# Nanobody substitutions against a Ureaplasma acyl carrier protein homolog

The target is an acyl carrier protein homolog from Ureaplasma parvum serovar 3.

Target sequence: MSINIKDLIMKIAKENKIALNMDNLNIELKSLGIDSLSAMNLIMKIEDQIGVQLPDEKLLKIKNLRDLINAFEDVLK

Starting nanobody: QLQLVESGGGLVQAGGSLRLSCTASGSTFVMGWFRQGPGKEREFVAVISSSGGTTYYVDSVKGRFTISRDNAKNTLYLQMNSLKSEDTAVYYCAAQEYYDASTTYWGKGTRVTVSS

Predicted structure:
Amino acid sequence: MSINIKDLIMKIAKENKIALNMDNLNIELKSLGIDSLSAMNLIMKIEDQIGVQLPDEKLLKIKNLRDLINAFEDVLK
Amino acid sequence: QLQLVESGGGLVQAGGSLRLSCTASGSTFVMGWFRQGPGKEREFVAVISSSGGTTYYVDSVKGRFTISRDNAKNTLYLQMNSLKSEDTAVYYCAAQEYYDASTTYWGKGTRVTVSS
Repeated sequence: MSINIKDLIMKIAKENKIALNMDNLNIELKSLGIDSLSAMNLIMKIEDQIGVQLPDEKLLKIKNLRDLINAFEDVLK
Repeated sequence: QLQLVESGGGLVQAGGSLRLSCTASGSTFVMGWFRQGPGKEREFVAVISSSGGTTYYVDSVKGRFTISRDNAKNTLYLQMNSLKSEDTAVYYCAAQEYYDASTTYWGKGTRVTVSS
């Protein structure tokens, strides 16, 4: 089954009132007004939807949307 | 408005333990602990999922601190063991509601002082 991680992230973010900029994936999440708890909220909901849990080492390195997308794409390979 | 009230802070000797509690006035989704030491920015300590099945910790507290929650009591806990002087801080409870990850609710904080 093929999962489009970008589409899933956008869906969950919209459901949670988080504005994301998919036009520039390198903008840091905190610069978008997304604090550590907001980021964890989003990550945990994504994990629940796809049935995986990110390794701590990947989670700790997530600073922007590119990192978030890559982390989940990597665990779904 | 969701309100959070922390308790359990105090003065403790290095190597000692404290248990912090935070009671929420209503239902919460993700909850966490943050702390702010003297002259420092507020930093992430630990976070727990709404079910309690998933937790993450800052590296400096792994193995010493345990986050947990009792959803029947709307209460978040932080068990702090093997305390060090660098753990001295005001500890803040934080929470978000299920459908709004753009708003973080904060408690007023509880002070923890670890003496050598």

The target's site is mostly helical. Nonpolar L37, M40 and M44 are bordered by polar S38 and N41, basic K17 and K45, and acidic E47, D48 and D56.

Every structure and binding outcome here is computed rather than measured. Numbering is sequential along each chain and follows no antibody scheme. Each mutant is compared with its parent, the best design so far.

## Around CDR2 and the target's methionines

Problem: Is Y56H, just past the binder's CDR2, better, worse or the same for binding?

Solution: Far better, by prediction. Tyrosine touches target M40, M44, D56 and L59 and hydrogen-bonds to E47. Histidine trades M40 for Q53 and bonds to both E47 and D56, probably because its two ring nitrogens suit this acidic pair. Binder F44 also gains contact with target M40 and L60. Y56H is carried forward.

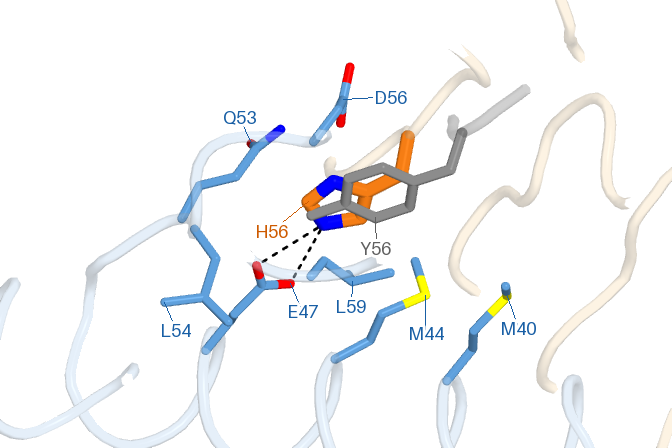
Y56H near target M44, E47 and D56, with the old side chain gray, the new one orange and target residues blue. The close-ups each come from a single predicted structure, whose polar contacts are dashed; the description keeps to bonds found in a majority of the models.

Problem: Does V47N, just before CDR2, disrupt association with the target?

Solution: Yes, predicted association is severely disrupted. Valine rests against target M40 and M44, while asparagine keeps only M40. A polar amide is probably a poor partner for these greasy side chains.

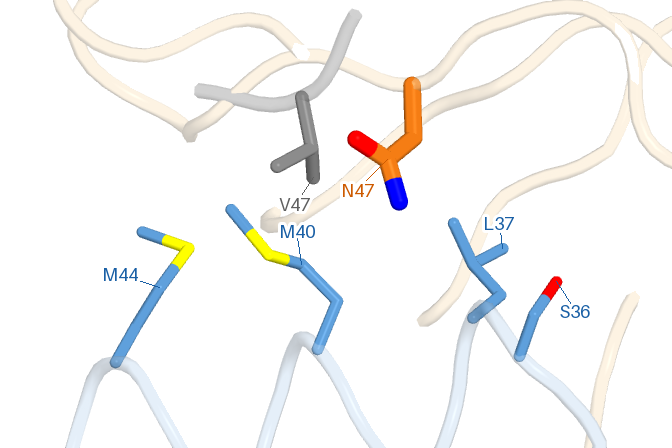
V47N beside target M40 and M44.

Problem: After H56L, does the nanobody bind more or less avidly?

Solution: Much less avidly, in the model. Leucine touches target M40, D56, L59 and L60 but cannot hydrogen-bond to E47 or D56. Nonpolar contact apparently does not replace those bonds.

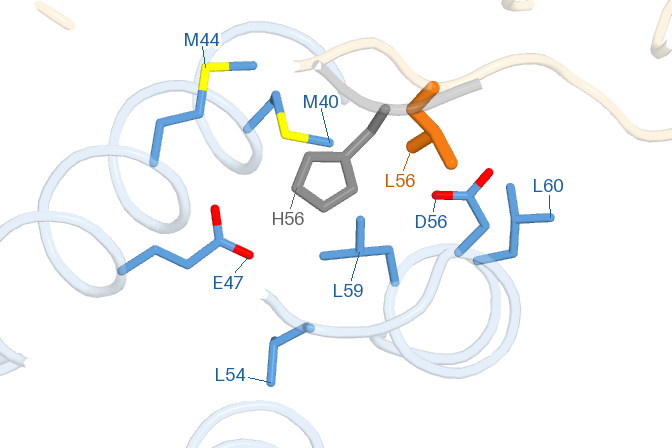
H56L among target M40, E47, D56, L59 and L60.

## CDR3 and the flanks of CDR2

Problem: Is the CDR3 mutant A101Y better than the parent, worse or the same?

Solution: Worse, as modelled. Alanine nestles against target I18 and N41 while its backbone bonds to N16 and S38. Tyrosine merely leans on N16, and binder D100 loses its salt bridge to target K17. The ring seems too bulky to let the loop settle.

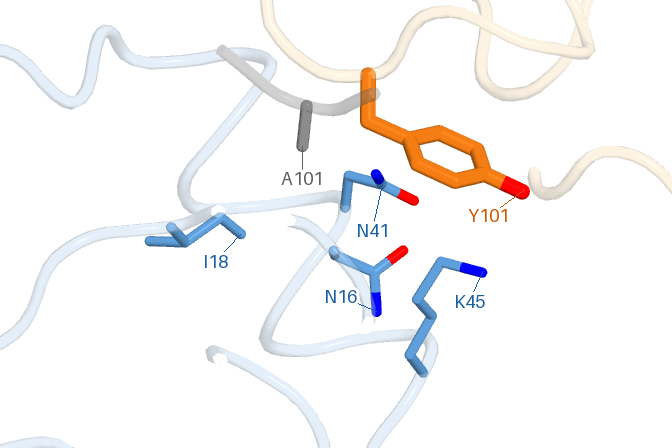
A101Y near target N16, I18 and N41.

Problem: Does I48P, at the start of CDR2, disrupt association?

Solution: Yes, computed association suffers greatly. Both residues only graze target M44, so the effect is probably indirect, with proline distorting the backbone. Binder T54 and H56 lose contact with target M44, and binder T55 loses its backbone bond to target Q53, although binder S50 and S51 gain bonds to target D48.

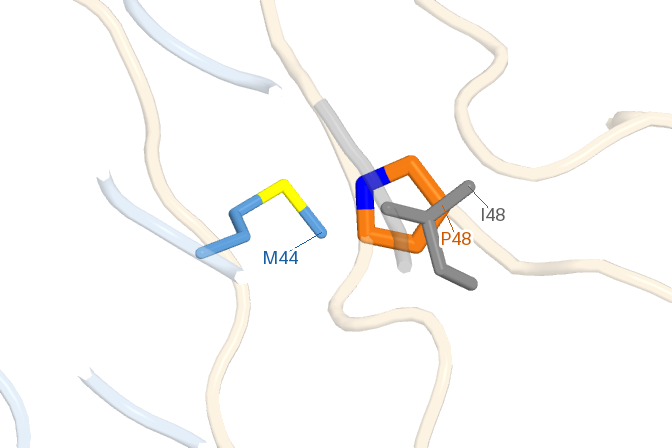
I48P with target M44.

Problem: With H56K, is binding more or less avid?

Solution: Far less avid, the prediction suggests. Lysine only brushes target L59, giving up histidine's packing and its bonds to E47 and D56. Backbone bonds from binder T55 and Y57 also disappear. Positive charge alone seems insufficient at this acidic patch.

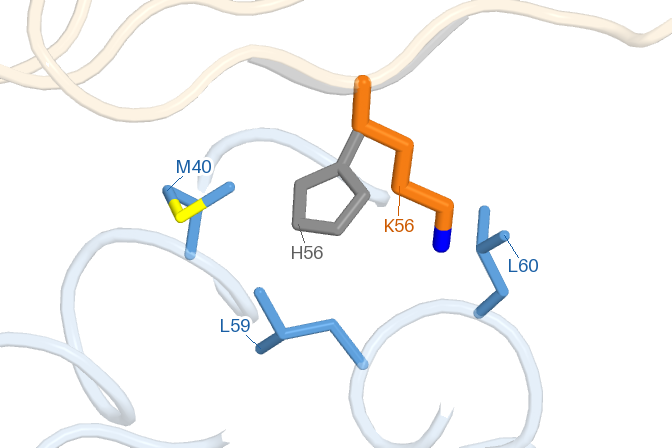
H56K near target M40, L59 and L60, with the old binder laid onto the new pose.

Problem: Is A101L better, worse or the same for binding?

Solution: Far worse, by prediction. Leucine keeps alanine's contacts and adds packing against target N16 and L42, while target L37 loses binder V30 and gains binder F34. These contacts do not explain the drop, though the tyrosine mutant also suggests that space is limited.

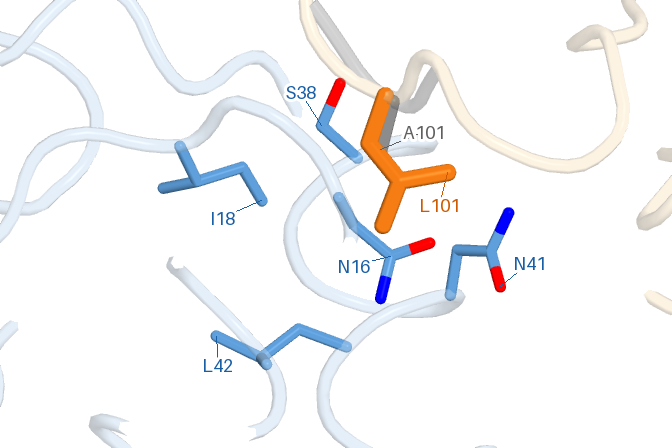
A101L among target N16, I18, S38, N41 and L42.

Problem: Does V47Y disrupt the nanobody's association with the target?

Solution: Yes, modelled association is badly disrupted. Tyrosine hydrogen-bonds to target S36 and touches L37 and M40, but leaves M44, as do binder T54 and H56. The large ring probably upsets packing around that methionine.

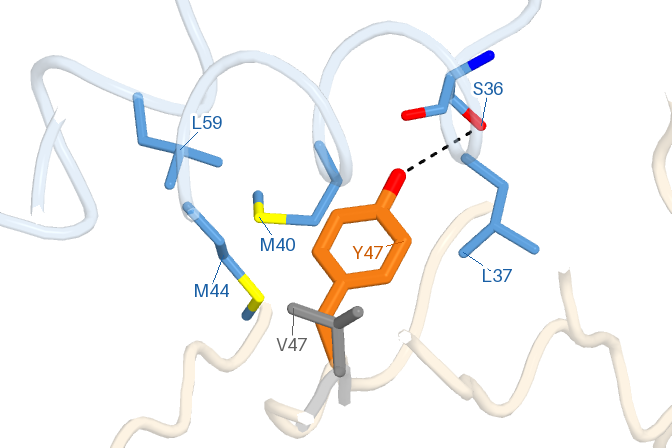
V47Y beside target S36, L37, M40 and M44.

## The CDR loops and the charged rim

Problem: After S49D in CDR2, does the nanobody bind more or less avidly?

Solution: More avidly, in the model. Serine scarcely reaches target M44, whereas aspartate packs against it. Closer contact may help, but it does not explain why a charged group suits this spot. S49D joins the parent.

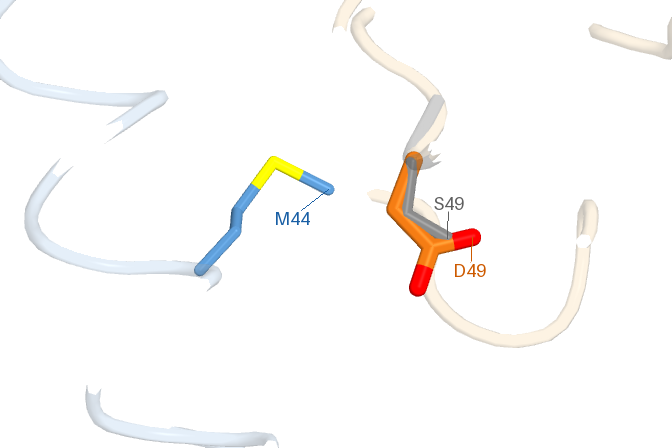
S49D with target M44.

Problem: Is F29E in CDR1, together with T54R in CDR2, better, worse or the same?

Solution: Better, as computed. Phenylalanine lies against target N41 and K45, whereas glutamate hydrogen-bonds to the first and forms a salt bridge with the second. Threonine touches target M44 and Q53. Arginine keeps M44, forms salt bridges with E47 and D48, and bonds to Q53 and the V52 backbone.

Both substitutions complement local charge, which may outweigh binder D49 now lying near the like-charged target D48. Neither is tested alone, and both are carried forward.

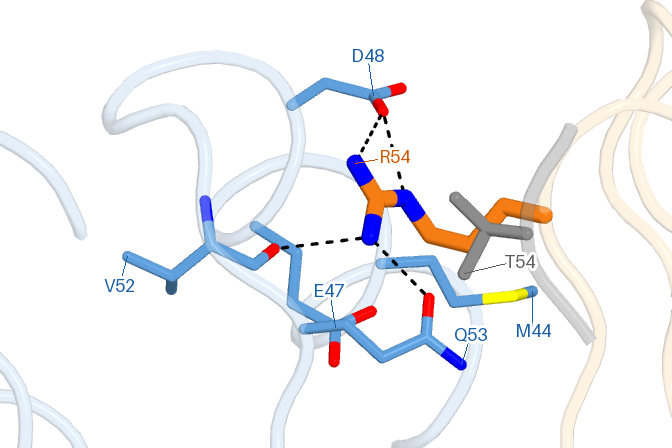
T54R among target M44, E47, D48, V52 and Q53.

Problem: Does Y99E in CDR3 disrupt association?

Solution: No, predicted association is essentially unaffected. Either side chain only skims target E15, N16 and K17, and glutamate forms no salt bridge. The parent keeps Y99.

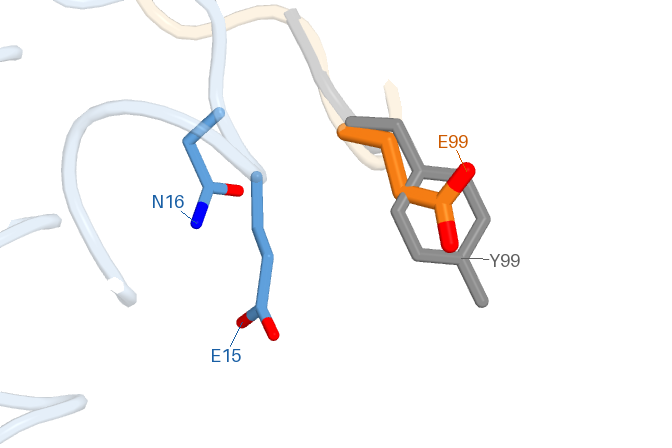
Y99E near target E15 and N16.

Problem: After the reversion H56Y, is binding more or less avid?

Solution: Much less avid, as modelled. Tyrosine bonds to target E47 and Q53 but lacks histidine's bond to D56. Binder R54, T55 and Y57 lose bonds to target V52, Q53 and D56, respectively, suggesting that the larger ring displaces this whole stretch.

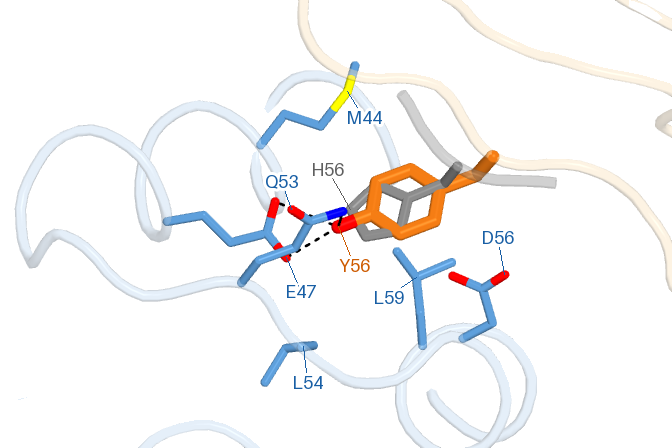
H56Y among target M44, E47, Q53, D56 and L59.

Problem: Is R54S better than the parent, worse or the same?

Solution: About the same, by prediction. Serine hardly reaches target M44, E47 or Q53 and gives up arginine's salt bridges. Those bridges may add little net benefit, as often happens where water competes. This hints that F29E matters more in the earlier pair, without proving it. R54 stays.

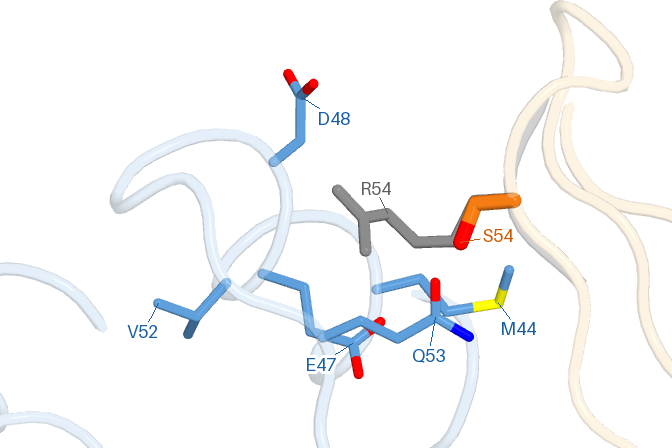
R54S near target M44, E47, D48 and Q53.

Problem: Does H56Y combined with Q96N in CDR3 disrupt association?

Solution: Yes, computed association is disrupted. Asparagine preserves glutamine's contact with target L37 and its bonds to S38 and N41. Tyrosine bonds to target E47 and the L54 backbone but again lacks the D56 bond. Given its effect alone, H56Y is the likelier cause.

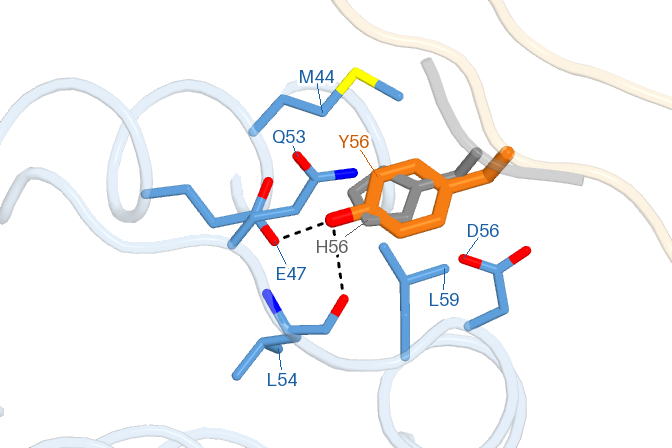
H56Y beside target E47, Q53, L54 and D56.

Problem: After R54H, does the nanobody bind more or less avidly?

Solution: Apparently neither, as predicted binding looks unchanged. Histidine still lies against target M44 and E47, and hydrogen bonds to E47 and D48 replace the salt bridges. A full positive charge seems unnecessary here.

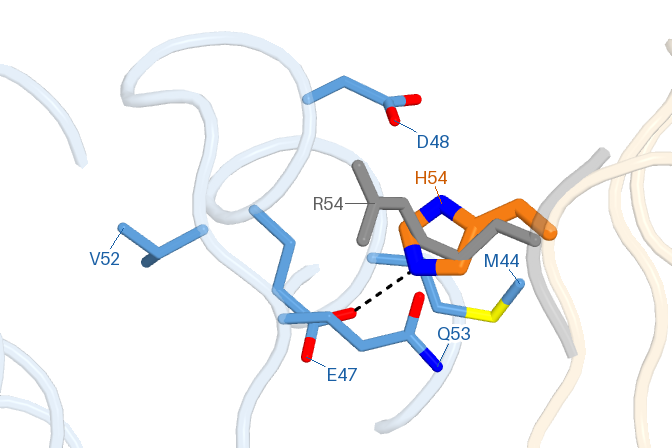
R54H beside target M44, E47 and D48.

Problem: Is R54K better, worse or the same for binding?

Solution: Much the same, in the model. Also long and positive, lysine reproduces arginine's contacts except for the bond to target Q53. The parent retains arginine.

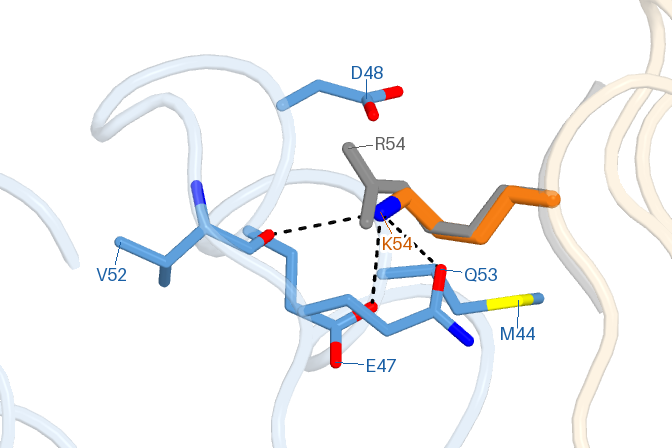
R54K among target M44, E47, D48 and V52.

Problem: Does Y99A disrupt association with the target?

Solution: No, association is expected to stay about the same. Like tyrosine, alanine makes only glancing contact with target E15, N16 and K17, so the ring appears dispensable. The substitution is not kept.

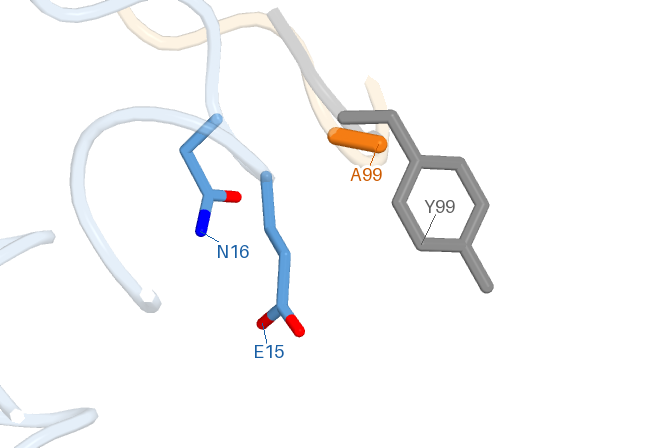
Y99A near target E15 and N16.

## The whole interface

The best design carries F29E, S49D, T54R and Y56H. It is predicted to bind far better than the starting nanobody, and its interface is modelled with confidence.

Final sequence: QLQLVESGGGLVQAGGSLRLSCTASGSTEVMGWFRQGPGKEREFVAVIDSSGGRTHYVDSVKGRFTISRDNAKNTLYLQMNSLKSEDTAVYYCAAQEYYDASTTYWGKGTRVTVSS

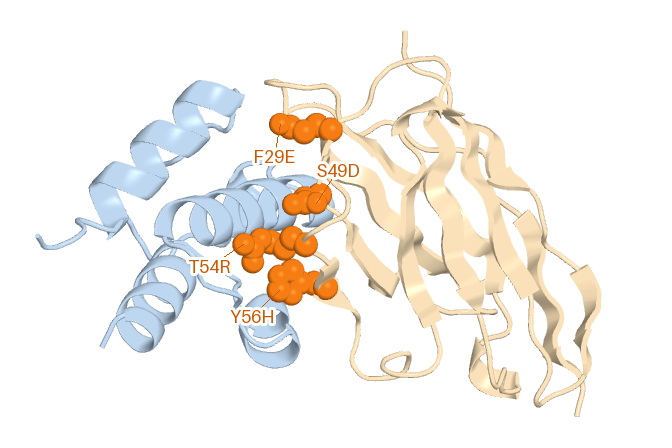
The final complex, with the target pale blue, the binder pale orange and the side chains that differ from the start as orange spheres.

The predictions favor histidine at binder position 56, the only residue tried there that bonds to both target E47 and D56. They also favor compact, nonpolar valine at 47 against target M40 and M44, and small alanine at 101, whose backbone bonds to target N16 and S38. An amide at binder position 96 supplies bonds to target S38 and N41.

Around this core, the predictions favor aspartate at binder position 49 and the pairing of glutamate at 29, facing target K45, with arginine at 54. Position 54 also accepts serine, histidine or lysine, and 99 accepts glutamate or alanine. The changes to avoid, as predicted, are replacing binder H56, placing asparagine or tyrosine at 47, enlarging 101 and introducing proline at 48.